Engineer: The target is a CBS domain-containing protein from Bacillota, and the site mixes greasy side chains with charges, amides and exposed backbone. How can an antibody Fv cover the first while satisfying the rest?

Target: MKSVKDIMTSDVSICHTNDQLSDAASMMKEKNVGAIPVCDDQGNLMGMVTDRDLVIRGYAAKKPDSTPIQQVMSDRMYSCTPDCSLEEASRIMAEHQVRRLPVVENGKLSGILSLGDLSTEEMSDHAAGVALQDISERPEVH

Starting Fv: VH: EVQLQQSGTVLARPGTSVKMSCKASGYTLKEYATHWVKQRPGQGLEWIGSIHLSLRARNYKQKFKGKAKLTAVTSASTAYMEVNSLTNEDSAVYYCTRMSSSGEDSYWGQGTLVTVSA VL: DIQMTQTTSSLSASLGDRVTIGCRASQDIGTSLNWYQQKPDGAVRLLIYYANELASGVPSRFSGSGSGTHFSLTISNLEQEDIGTYFCHQHYNRLHTFGSGTKLEIK

The predicted pose of the binder on its target:
Amino acid sequence: MKSVKDIMTSDVSICHTNDQLSDAASMMKEKNVGAIPVCDDQGNLMGMVTDRDLVIRGYAAKKPDSTPIQQVMSDRMYSCTPDCSLEEASRIMAEHQVRRLPVVENGKLSGILSLGDLSTEEMSDHAAGVALQDISERPEVH
Amino acid sequence: EVQLQQSGTVLARPGTSVKMSCKASGYTLKEYATHWVKQRPGQGLEWIGSIHLSLRARNYKQKFKGKAKLTAVTSASTAYMEVNSLTNEDSAVYYCTRMSSSGEDSYWGQGTLVTVSA
Amino acid sequence: DIQMTQTTSSLSASLGDRVTIGCRASQDIGTSLNWYQQKPDGAVRLLIYYANELASGVPSRFSGSGSGTHFSLTISNLEQEDIGTYFCHQHYNRLHTFGSGTKLEIK
């Protein structure tokens, strides 16, 4: 049975905890994504920063563009492991209504799984469709 | 509301082990780090380690590797710390805490007093 | 490991005073520093996060400053309820460290 490591993106664009809000925004624009993993200097996953975080916790809170990213990212974390099944990964994404799921092992970022990655796999077509439908039918979630 | 409720006072003999608990309510335990902190009588706060189930991460200060073991059970919403091979130096109050790295709130348990004596 | 140093172990001041408590890190930690207060009964609360952000419900007479390796906590217009021990805490990486604490007493 295929697992997340077989289909995930392992060359992941990340921010560091002390990068600025503007760096995160620029990367989101450049990579056309709404969520970016945030890591420390040792590759430990510290959080995810979303475009919603930048708007609500950054801009709405009147934070300067130079504010370190870790001040606006959530302490709440969800992930899967490289050995996680595609069905379990899809359930996590649906439960938390997210399109991108960090893949971690022992606290270190191994990759990122997207709904797009799931939709290209024969075994995950149904699971990807259910997760996408649930996310699309609910109020804003990133 | 977020609360951390710790297990009661432990009187233990040298050479034994103690396992203390930290029951979390008001949030999903596996989605946040739970930190453990030691405070000996008249001393400051000493970080022991942390556990984050969703990240599959356990981190220990070097002196506590092999001495403390952090676990958690999501269905019971409870984090645990076991301290082995007890000596008088292990007599302390032990706190569990959900310390914020990005938030305006920090949550601390009431502490578990462990007394090691012959 | 990152070491956190509070060279002043105790401090005595009068009501209404302005008090500054220092903390130094053994390496650059940016602004990944919190300040905690422990009351005489043992209760711990967060005062300042990310070096200078005031925690919810904390009076504005508390403020924090610094970045990199040098940090300070300032209490303006000292009040009786401010008695306790103040700890700095670094969360720059997964291995956290507390300073040794500064005990504040009112004359």

Analyst: Every structure and binding effect here is computed, not measured. Numbering is sequential along each chain. Binder residues carry VH or VL, and the others belong to the target.

Engineer: The first trial combines VH E31L and VH H52S. The glutamate forms a salt bridge with R76 and a backbone hydrogen bond with M77, which the histidine grazes.

Analyst: Computed binding goes down. Leucine keeps the backbone bond, and serine still only grazes M77. Losing the salt bridge probably hurts, though the two mutations aren't separated.

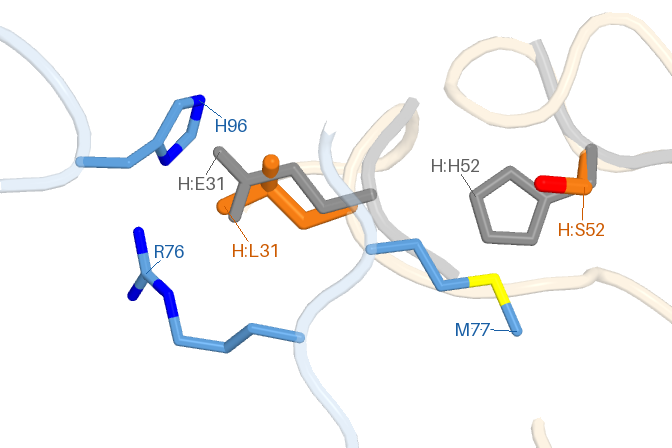
VH E31L and VH H52S near R76, M77 and H96, with old side chains gray, new ones orange and target residues blue. The close-ups each come from a single predicted structure, whose polar contacts are dashed; the discussion ignores those that don't recur across predictions.

Engineer: What about VL Y50W with VL Y92V? The first tyrosine lies against Q70 and Q71, bonding to the Q70 backbone; the second hydrogen-bonds to D41.

Analyst: The calculation favors the pair, which enters the parent sequence. Both hydrogen bonds disappear, and valine only brushes Q70. Tryptophan's broader ring may cover the glutamines better, but the contacts don't clearly explain the gain.

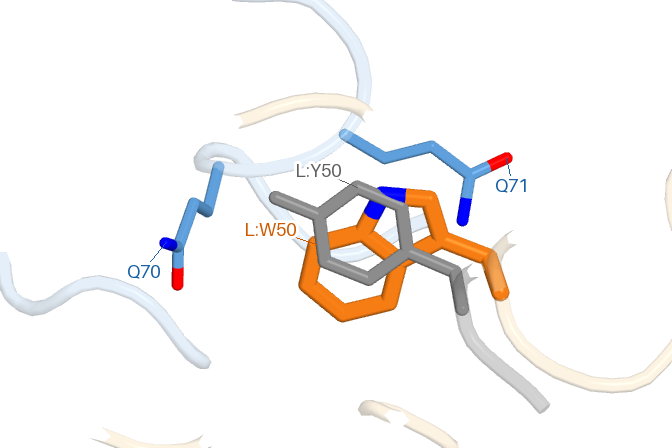
VL Y50W beside Q70 and Q71.

Engineer: VH R56 rests against T81. What does VH R56L do?

Analyst: Computed binding holds level, so arginine stays. Leucine skims T81 and V104 through G107, suggesting that the charge matters little here.

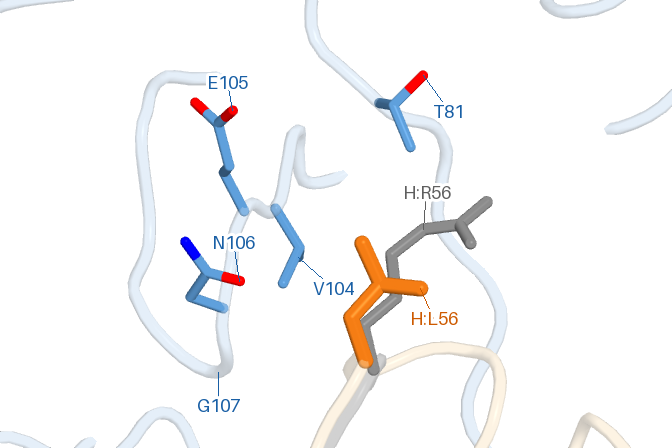
VH R56L near T81 and V104 through G107.

Engineer: Next come VH Y32R and VL R94G. The tyrosine touches D75 and R76; the arginine lies along N44 and M46 and bonds to the L45 and G107 backbones.

Analyst: This trial is disfavored by the calculation. VH R32 pairs with D75 but sits near the like charge of R76, while glycine makes no lasting contact. Either could be costly.

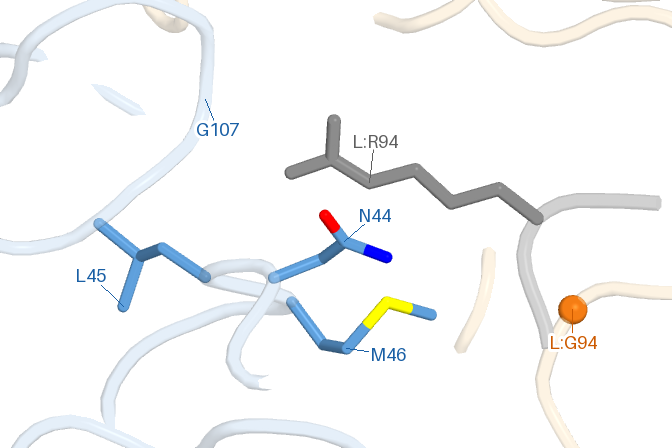
VL R94G near N44, L45, M46 and G107.

Engineer: Suppose that same arginine changes through VL R94V, while VL W50Y replaces the ring against Q70 and Q71.

Analyst: Computed binding is about unchanged, and neither is kept. Tyrosine regains its Q70 backbone bond and valine meets N44. A small hydrophobic group may substitute for arginine, or the mutations may offset each other.

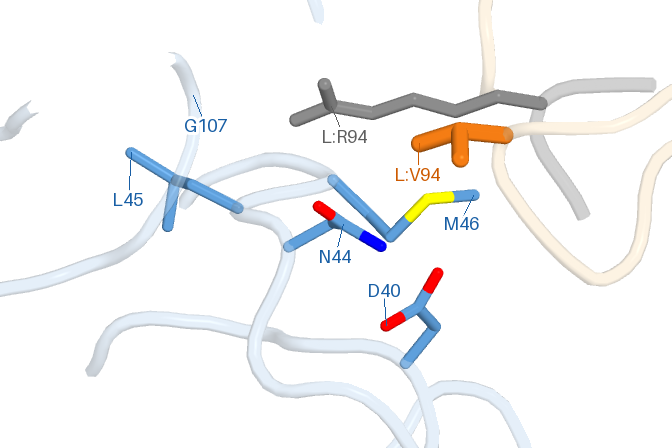
VL R94V near D40, N44 through M46, and G107.

Engineer: Now VL R94V joins VL T31Q and VL V92Y. The arginine still spans N44 and M46, while the threonine and valine just reach P68 and Q70, respectively.

Analyst: Computed binding goes up, and all three are carried forward. VL Q31 hydrogen-bonds to Q71, VL Y92 leans on N18, and VL V94 touches N44 while its backbone bonds to D40. Glutamine's longer reach plausibly helps, but no mutation earns sole credit.

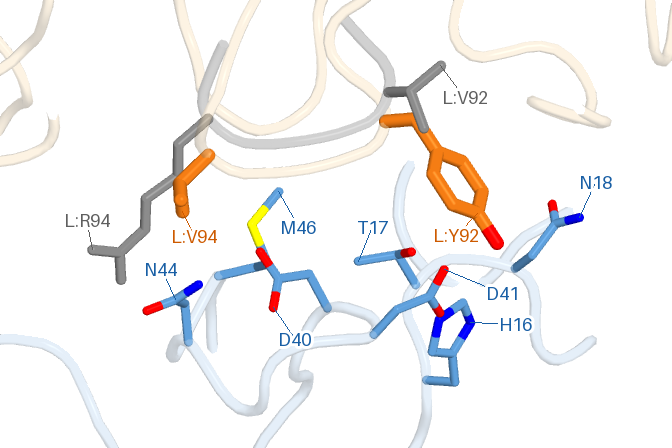
VL R94V and VL V92Y near N18, D40 and N44.

Engineer: How about VH S54D, VL D28G and VL S32N? VH S54 bonds to the M77 backbone and to S79, VL D28 grazes N18, and VL S32 bonds to Q70.

Analyst: The calculation disfavors them. Asparagine preserves the Q70 bond, and glycine loses touch. VH D54 keeps S79 and meets Y78 but drops the M77 bond, perhaps because a carboxylate cannot donate hydrogen as serine does.

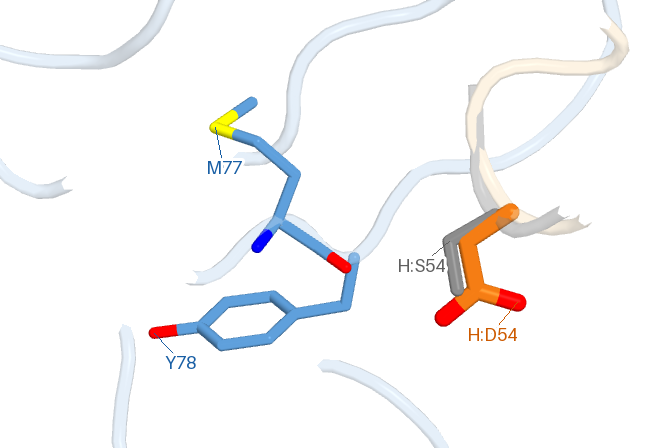
VH S54D beside M77 and Y78.

Engineer: Take VH S102Y with VL Y92E. The serine hydrogen-bonds to D75, and the tyrosine sits against N18.

Analyst: Computed binding goes down sharply. VH Y102 spreads over Q70 and M73 through D75 without those bonds, and neighboring VH S101 loses its bonds to M46 and Q70. The bulk may displace the loop, though glutamate also gives up N18.

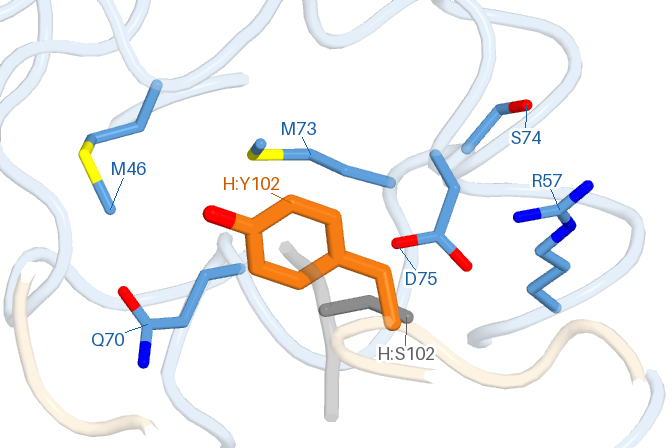
VH S102Y near Q70, M73, S74 and D75.

Engineer: And VL Y92F alone, on that ring beside N18?

Analyst: The calculation is essentially indifferent, so tyrosine remains. Phenylalanine retains N18 and its backbone bonds to T17. The hydroxyl appears dispensable.

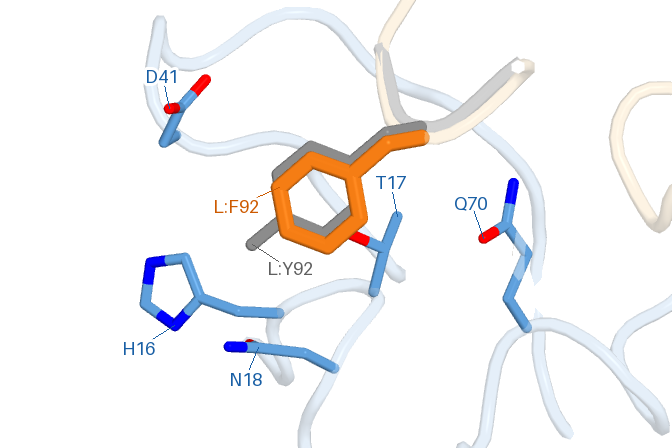
VL Y92F beside T17 and N18.

Engineer: VH L55 nestles against M77 and has a backbone bond with G107. What happens with VH L55S?

Analyst: Down goes computed binding. The backbone bond survives, but the M77 contact does not. This lone mutation suggests that the methionine needs a hydrophobic partner.

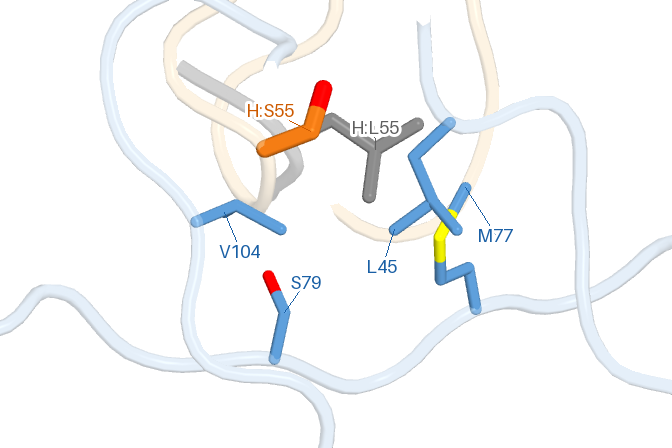
VH L55S near L45, M77 and V104.

Engineer: Consider VL D28I and VL N93D. The aspartate is at the fringe of N18, and the asparagine touches D40.

Analyst: Computed binding hardly moves, and the parent sequence stands. Isoleucine finds no steady partner. VL D93 stays against D40 despite their like charges, possibly because water screens them.

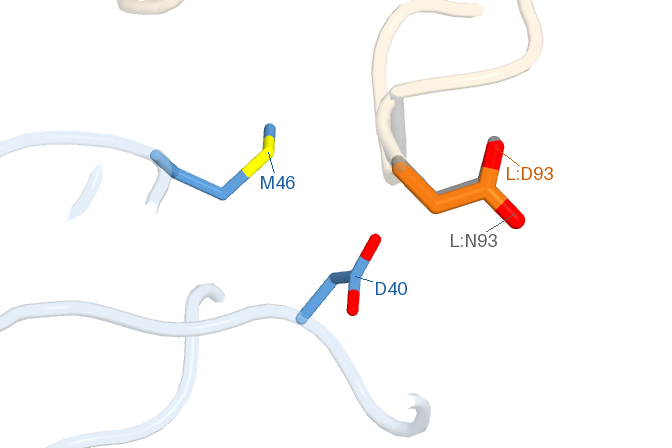
VL N93D near D40 and M46.

Engineer: What of VH L55I with VL D28N, changing the leucine against M77 and the aspartate near N18?

Analyst: The pair is neither favored nor disfavored, and is not retained. Isoleucine contacts L45, M77 and V104 and keeps the G107 bond, while asparagine loses touch. Either branched hydrophobic side chain seems to suit this patch.

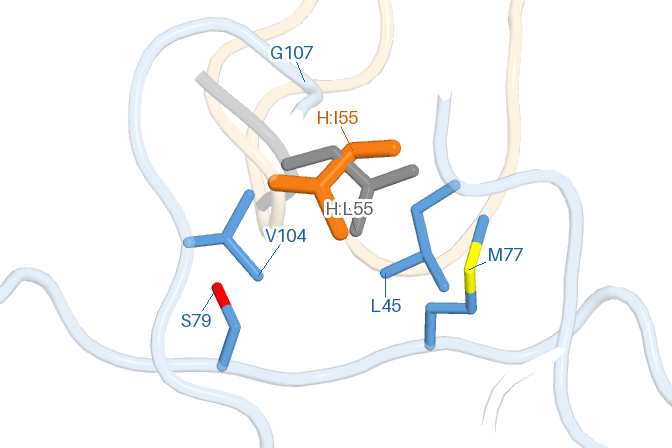
VH L55I among L45, M77 and V104.

Engineer: Then there are VH L55G, VH R56I and VL N93F. The old residues touch M77, T81 and D40, respectively, and both VH backbones bond to G107.

Analyst: They are strongly disfavored by the calculation. Isoleucine meets C80 and T81, phenylalanine meets D40 and Q42, and glycine's backbone bonds to S79. The G107 bonds vanish, as do the M77 bonds of VH E31 and VH S54. Removing leucine may unseat the loop, though that isn't isolated.

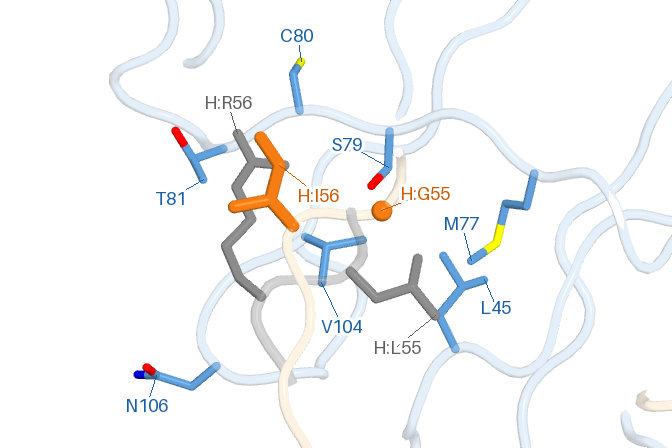
VH L55G and VH R56I near M77, S79, C80 and T81.

Engineer: How do VH S54Q and VL Y92G fare? The serine bonds to M77 and S79; the ring lies on N18.

Analyst: Computed binding goes down. Glutamine touches Y78 and, like aspartate earlier, loses the M77 bond, so serine's short reach may matter. Glycine bonds to T17 through its backbone but leaves N18 uncovered.

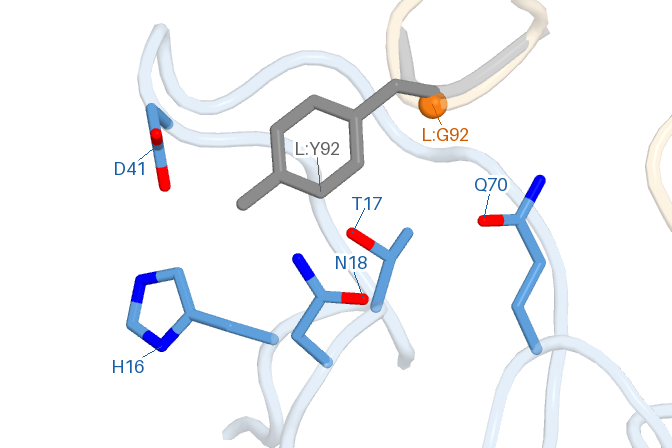
VL Y92G near T17 and N18.

Engineer: VH H52 makes only glancing contact with M77. What does VH H52I give?

Analyst: Computed binding goes up, and isoleucine joins the parent sequence. It settles against M77, and VH L55 also reaches L45. Better hydrophobic cover is the likely reason, even as VH S102 loses its D75 bonds.

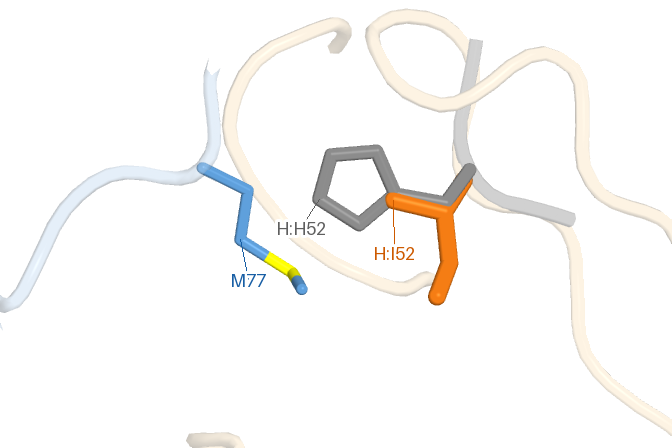
VH H52I beside M77.

Engineer: Now VH S101T, VL G30P and VL V94G. The serine bonds to M46 and Q70, the glycine brushes N18, and the valine engages D40 and N44.

Analyst: Computed binding goes down steeply. Threonine keeps Q70 and gains M73 and D75, but loses M46. Neither new VL residue holds a contact, and VL Q31 releases P68 and Q71. Proline's rigidity and glycine's missing side chain could both disturb the fit.

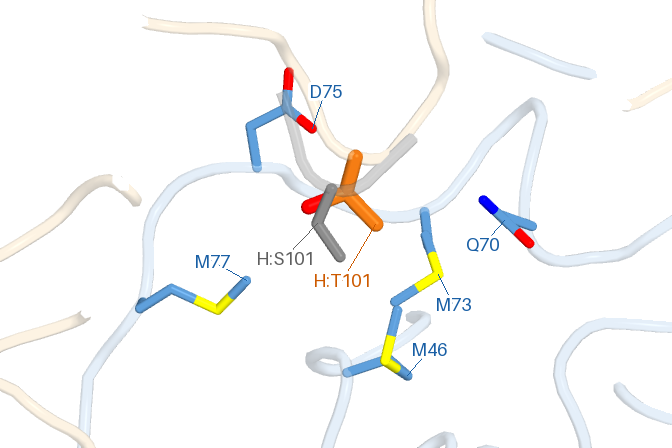
VH S101T near M46, Q70, M73 and D75.

Engineer: What about VH A57S with VL Y92E? The alanine skirts N106 and G107; the tyrosine contacts T17 and N18.

Analyst: The calculation disfavors this pair. Serine's contacts resemble alanine's, while glutamate abandons T17 and N18 and lies near D41. Repulsion may contribute, although both trials with this glutamate share the loss of N18.

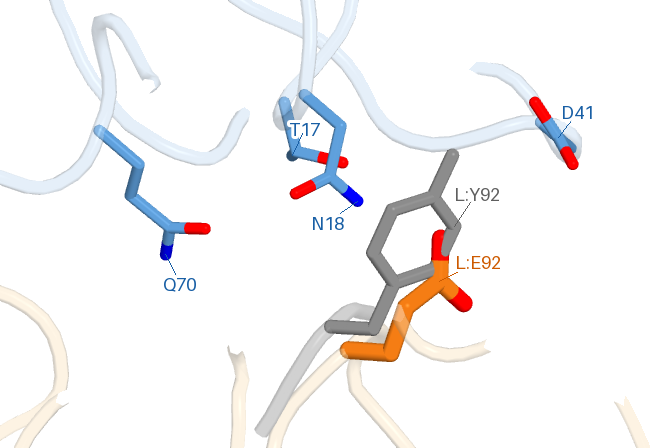
VL Y92E near T17, N18 and D41.

Engineer: Which design comes out best overall?

Analyst: The one carrying VH H52I, VL T31Q, VL Y50W and VL R94V. Its computed binding is far above the start's, and its interface is predicted with confidence.

Final Fv: VH: EVQLQQSGTVLARPGTSVKMSCKASGYTLKEYATHWVKQRPGQGLEWIGSIILSLRARNYKQKFKGKAKLTAVTSASTAYMEVNSLTNEDSAVYYCTRMSSSGEDSYWGQGTLVTVSA VL: DIQMTQTTSSLSASLGDRVTIGCRASQDIGQSLNWYQQKPDGAVRLLIYWANELASGVPSRFSGSGSGTHFSLTISNLEQEDIGTYFCHQHYNVLHTFGSGTKLEIK

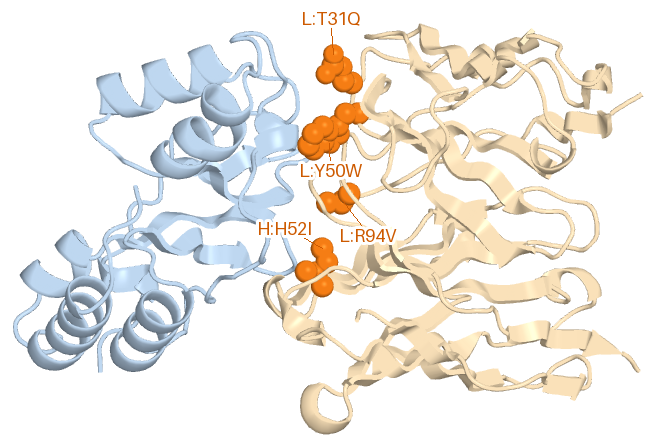
The final complex, with the target pale blue, the binder pale orange and side chains that differ from the start as orange spheres.

Engineer: So what does this target want from a binder?

Analyst: The predictions favor branched hydrophobic side chains at VH 52 and VH 55, covering M77 and nearby L45 and V104. That evidence is clearest, coming from single mutations. Around them, the preferred design keeps VH E31 against R76 and small serines at VH 54 and VH 101 for backbone hydrogen bonds. VL Q31, VL S32 and VL W50 engage Q70 and Q71, an aromatic ring at VL 92 covers N18, and valine at VL 94 meets N44.

The calculation disfavors shrinking VH 55. With less certainty, since these mutations come in combinations, it also argues against larger residues at VH 54 or VH 102, glycine at VL 92 or VL 94, and glutamate at VL 92.